A lone tyrosine sits among the arginines and prolines of the site we are looking at today, a mostly loop-built surface on an EVE domain-containing protein from Pseudonocardia.

Here is the target: MTSGRWVWTSRPGAEAELGIGERSWCCSPATRAGDVGVVYRSRERKDVSHLVAVRSDADLTGDRPACLVRVVARFPEPLPLARMRADPVLQLWPALRACFVQRCSPVPDAVWARLCELLPIDALDDE

And here is our starting minibinder, 90 residues long: QERITINATATYDATSGILTARKGNFSLEFDLRKGVVTVEFNGRTWTFKSDDGDLEPDEDNEDADIFFNFDKRTVQLWAKDIVLIVKYSV

The predicted pose of the binder on its target:
Amino acid sequence: MTSGRWVWTSRPGAEAELGIGERSWCCSPATRAGDVGVVYRSRERKDVSHLVAVRSDADLTGDRPACLVRVVARFPEPLPLARMRADPVLQLWPALRACFVQRCSPVPDAVWARLCELLPIDALDDE
Amino acid sequence: QERITINATATYDATSGILTARKGNFSLEFDLRKGVVTVEFNGRTWTFKSDDGDLEPDEDNEDADIFFNFDKRTVQLWAKDIVLIVKYSV
Repeated sequence: MTSGRWVWTSRPGAEAELGIGERSWCCSPATRAGDVGVVYRSRERKDVSHLVAVRSDADLTGDRPACLVRVVARFPEPLPLARMRADPVLQLWPALRACFVQRCSPVPDAVWARLCELLPIDALDDE
Repeated sequence: QERITINATATYDATSGILTARKGNFSLEFDLRKGVVTVEFNGRTWTFKSDDGDLEPDEDNEDADIFFNFDKRTVQLWAKDIVLIVKYSV
């Protein structure tokens, strides 16, 4: 059974939501406990900056799908959009090509594997 | 909250980067390069604009969210009073 992989898009000015710890985020309705993800910070940062762990399945009973996440870590060197656009694998990532318009979107396996090569995801996701 | 399932017909124009999906009173247009999604259903319109897109951000639908899965060819729009659960075929 393979855990889902997600990217959350953080809007400008929402940096308070990125502190280490647990919180509830709007998520994809397909999100499940044990999934993992990263945060893309939109302008003016434009980088992949944080690792998150999904702590609950999406709760579909409210106005929005929502799940508990734990912000695990901020990457020591966030991955800039310009580097992702130049990368032969990441440039094909649908969420990137769509300007990260969705609040939460899936990360394809090939993209996740490449992110793990460029960011210390495996080392930081050590629970 | 009313949940509505829609089976739509879609086209993707790789030259323009525009995905469109339609069924009856439902339509969706996703301009991937501009990062703009427009959804119309029964006279209502929702617009979602990327903060990183080519257009300057203005007010969009803060009371709704949209969730695409391109591999499964699904999209869900979630608002307070309605959820549109769309499957599309090309």

The structures and all effects on binding come from computer prediction, and none is measured. Every mutation is in the binder, and each variant is compared with the template, the best design so far.

We begin with p.Asp52Met, which is predicted to be harmful. The binder's loop aspartate hydrogen-bonds to that tyrosine, the target's Tyr40, and to the backbone of Arg43. Methionine reaches the target's Leu81, Cys99 and Phe100 but gives up those bonds, so greasy contact seems a poor substitute here.

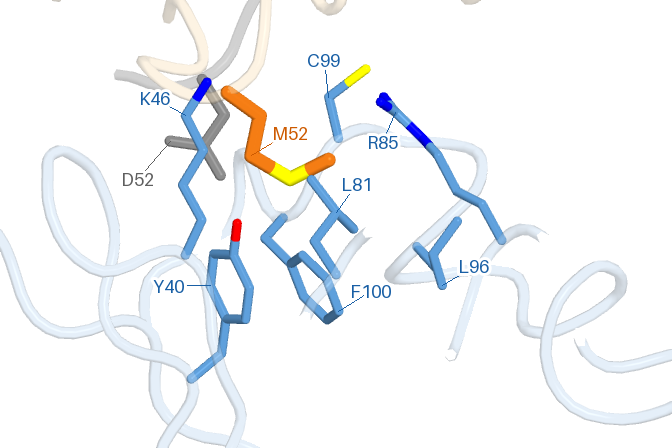
Here is p.Asp52Met near Tyr40, Lys46 and Phe100, with the old side chain gray, the new one orange and target residues blue. Dashes in these pictures mark polar contacts in a single prediction; some don't hold up in repeat predictions, and the text doesn't count them.

Combine p.Ser50Met with p.Asp52Asn, and predicted binding is greatly reduced. In the template, Ser50 hydrogen-bonds to the backbone of the target's Cys99, while nearby Asp52 holds the tyrosine. The variant has no reliable docked position, and we cannot divide the blame.

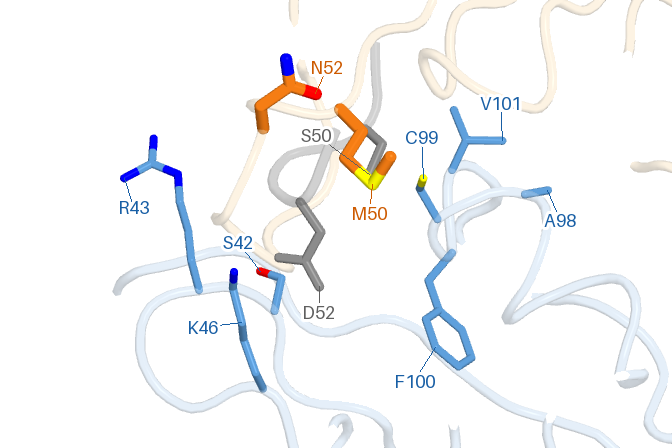
We see p.Ser50Met and p.Asp52Asn laid onto the template's pose, near the target's Arg43, Lys46 and Cys99.

With p.Phe68Thr, the binder is predicted to bind more tightly. This strand position already makes a backbone hydrogen bond to the target's Gln102. Threonine keeps it and adds another, plausibly because a hydroxyl suits glutamine's amide better than a ring does. The binder's Asn69 also settles against the target's Pro106. This becomes our template.

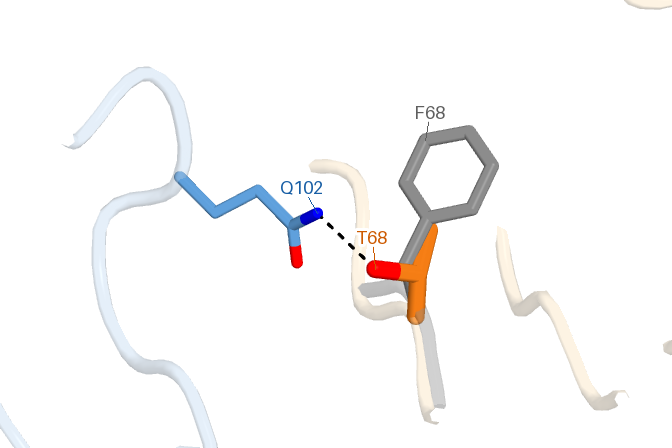
This is p.Phe68Thr beside the target's Gln102.

The pair p.Phe30Met and p.Asn69His is predicted to be very harmful. The binder's Phe30 rests on the target's Ala98, whereas methionine only grazes Gln102. Histidine still meets the target's Pro106. These modest shifts do not explain so large a drop.

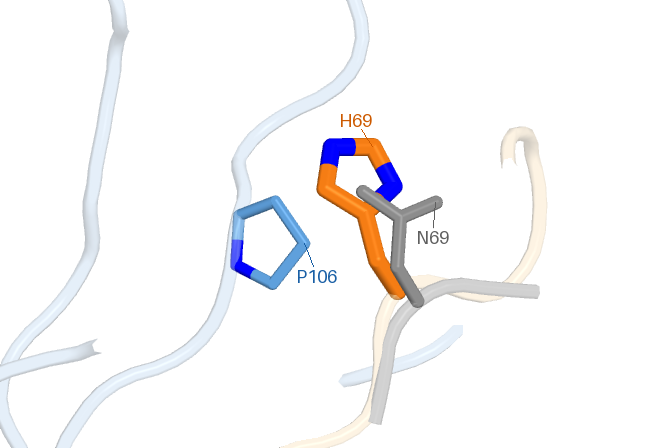
Here p.Asn69His appears with the target's Pro106.

Next come p.Leu32Phe and p.Ile66Val, and predicted binding is improved. The binder's loop leucine hardly reaches the target, but the larger phenylalanine lies against Arg97 and Ala98 in a target helix. Valine preserves the contact with the target's Gln102, and the binder's Val37 now meets the target's Val101. Fuller packing may be the reason, though neither mutation is tested alone. We carry both forward.

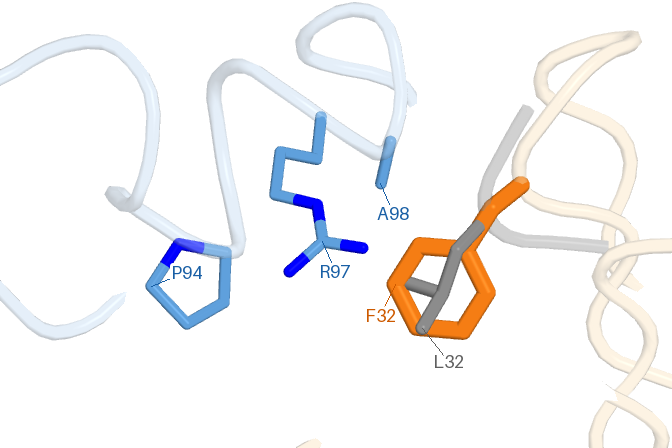
The view shows p.Leu32Phe by the target's Pro94, Arg97 and Ala98.

Together, p.Phe32Gln and p.Asp63Glu leave predicted binding about unchanged. Glutamine keeps the target's Ala98 but lets go of Arg97, and glutamate loses a backbone hydrogen bond to the target's Arg64. So the ring at binder position 32 looks dispensable, at least in this pairing. The template stays.

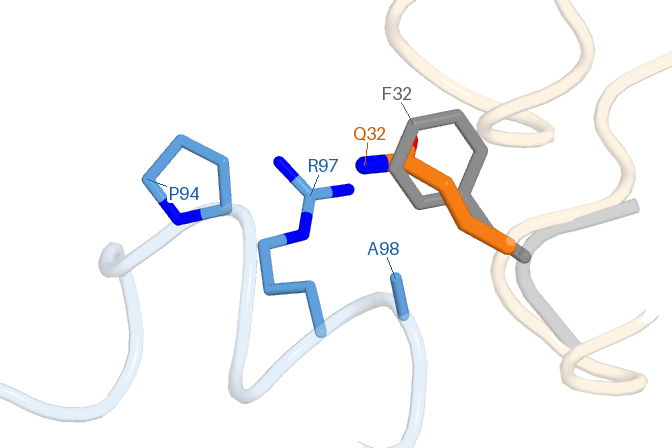
This is p.Phe32Gln facing the target's Arg97 and Ala98.

A variant carrying p.Phe32Tyr and p.Phe67Leu is predicted to bind far more weakly. The binder's Phe67 spreads across the target's Cys26, Cys27, Ser28, Pro29 and Pro65, and leucine retains only the prolines. Backbone bonds to the target's Arg43 and Arg64 also go. Tyrosine loses the target's Arg97, but so did glutamine without evident cost, which points suspicion at position 67.

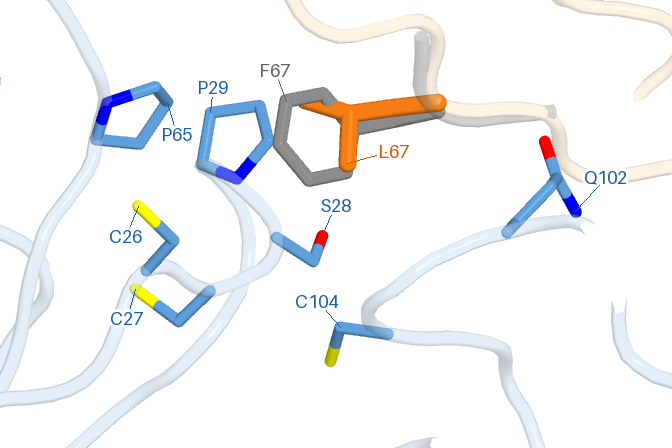
We see p.Phe67Leu among the target's Cys26, Cys27, Ser28, Pro29 and Pro65.

For p.Asp52Gln with p.Phe67Asn, predicted binding is sharply reduced. No dependable pose emerges, so there are no new contacts to read. The binder has surrendered both the carboxylate by the target's Tyr40 and the broad ring over its prolines, and either loss could matter.

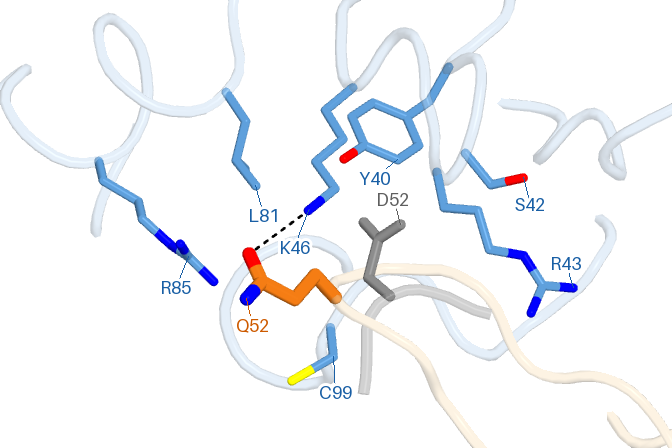
Here is p.Asp52Gln with the target's Tyr40, Ser42, Arg43 and Lys46.

The strand mutation p.Thr38Ile is predicted to be harmless, with no gain either. Neither side chain keeps in touch with the target, and we leave the template alone.

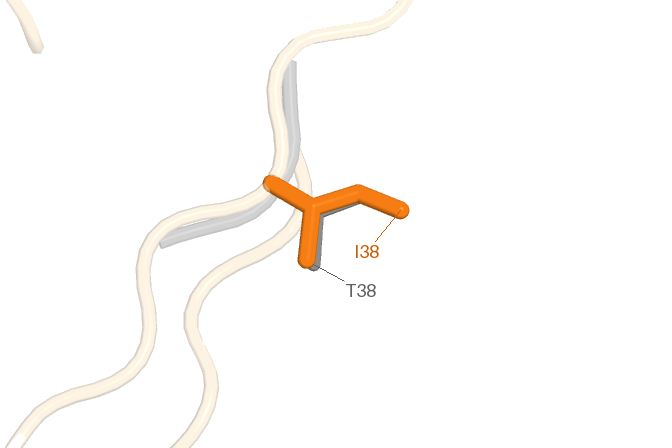
This is p.Thr38Ile, with no target residue near enough to draw.

With p.Asp51Glu, predicted binding is essentially unchanged. The longer loop side chain still touches the target's Pro12 and adds salt bridges to Arg11 and Arg43, while the binder's Asp63 loses its backbone bond to the target's Arg64. Perhaps these cancel, or water competes for the charges. We keep aspartate.

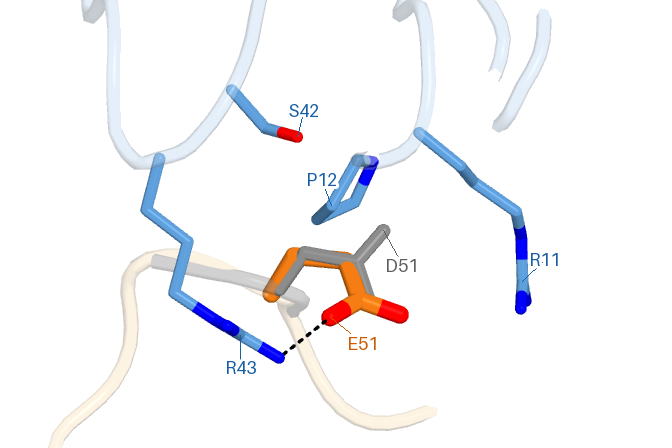
The view shows p.Asp51Glu near the target's Arg11, Pro12 and Arg43.

Now take p.Phe30Leu, which is predicted to be neutral. The ring lies on the target's Ala98 and Val101, and leucine merely brushes Ala98. That packing apparently contributes little, although the template retains it.

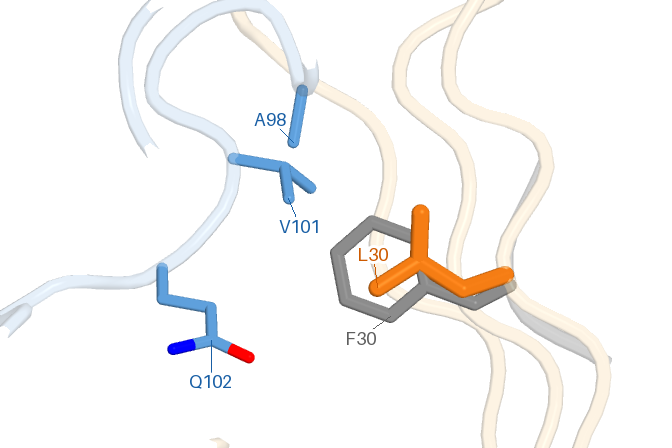
Here p.Phe30Leu faces the target's Ala98 and Val101.

Pairing p.Val37Ile with p.Phe70Met also leaves predicted binding about unchanged. Isoleucine extends from the target's Val101 to Gln102, while methionine nearly leaves the target's Pro94. It looks like an even trade, and neither is adopted.

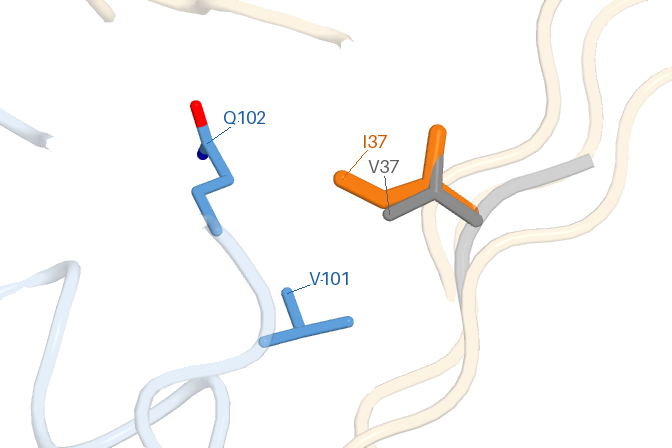
We see p.Val37Ile beside the target's Val101 and Gln102.

The combination of p.Gly17Asp and p.Lys49Ile is predicted to be helpful. Glycine makes no lasting contact, but aspartate forms a salt bridge with the target's Arg97. Isoleucine, like the lysine before it, only skims the target's Val101. The bridge is a plausible cause, as is shedding a positive charge near an arginine-rich surface, but we cannot separate them. Both enter the template.

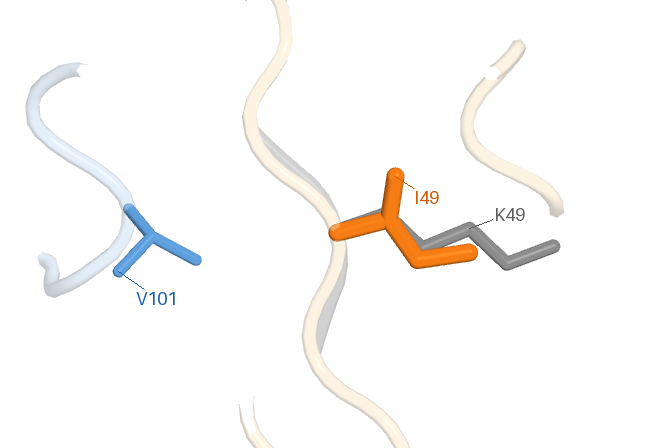
This is p.Lys49Ile near the target's Val101.

When p.Asp51Glu returns alongside p.Lys72Ala, predicted binding is about unchanged. Glutamate again forms a salt bridge with the target's Arg43 and also touches Ser42, while binder position 72 stays clear of the interface. A new charge pair evidently guarantees nothing, and the template stands.

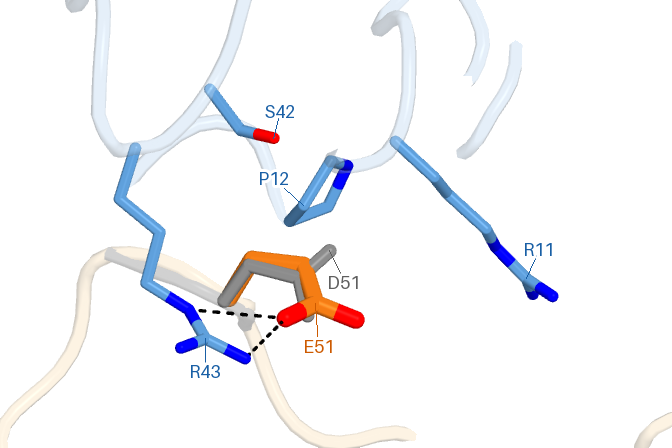
Here is p.Asp51Glu with the target's Pro12, Ser42 and Arg43.

The loop mutations p.Ser16Thr and p.Lys72Ala are predicted to be harmless but no help. Neither position engages the target steadily, before or after, and we pass them over.

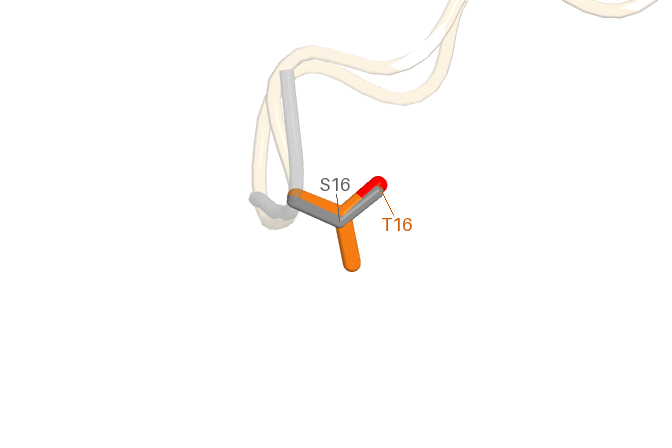
The view shows p.Ser16Thr, with no target residue close enough to appear.

With p.Gly35Glu and p.Ser50Leu, the binder is predicted to bind much more weakly. Glutamate gains a salt bridge to the target's Arg85, and leucine touches Phe100 and Val101, but serine's hydrogen bond to the Cys99 backbone is gone. The binder's Phe30 and Val37 slip off the target's Val101, and its Phe32 off Ala98. Added bulk at either position may be prying this patch apart.

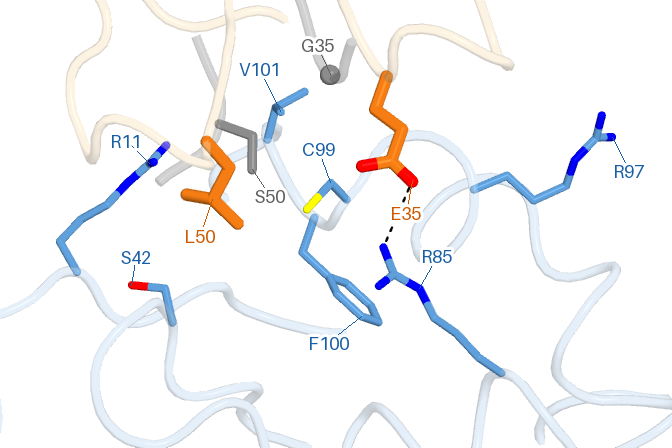
We see p.Gly35Glu and p.Ser50Leu around the target's Arg85, Cys99, Phe100 and Val101.

Our best design therefore carries p.Gly17Asp, p.Leu32Phe, p.Lys49Ile, p.Ile66Val and p.Phe68Thr. It has a confidently modelled interface and is predicted to bind far more tightly than the starting design.

Here is its sequence: QERITINATATYDATSDILTARKGNFSLEFDFRKGVVTVEFNGRTWTFISDDGDLEPDEDNEDADVFTNFDKRTVQLWAKDIVLIVKYSV

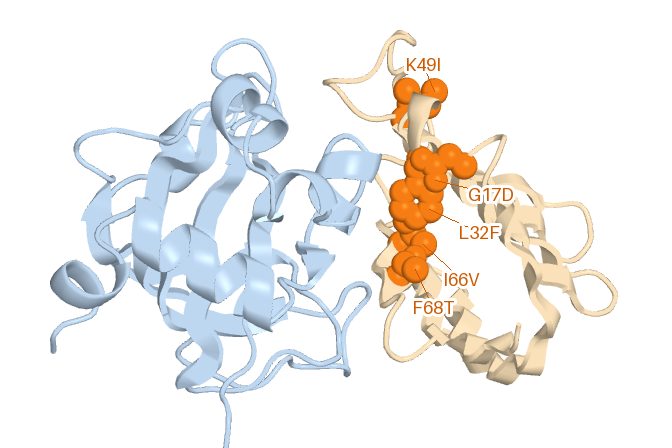
This is the whole final complex, target pale blue and binder pale orange, with side chains that differ from the start as orange spheres.

So what does this target want? The predictions favor aspartate at binder position 52, bonding to the target's Tyr40 and Arg43 backbone, and a small hydroxyl at 68 for Gln102. They also favor keeping serine at 50 against the target's Cys99 and phenylalanine at 67 over Pro29, Pro65 and the neighboring cysteines, though these were changed only in pairs. With the same caution, an acid at 17 and a ring at 32 suit the target's Arg97, accompanied by isoleucine at 49 and valine at 66.

Extra salt bridges from position 51 bring no predicted gain. Avoid trading the polar anchors at 50 and 52 for greasy bulk, shrinking the ring at 67, or combining methionine at 30 with histidine at 69.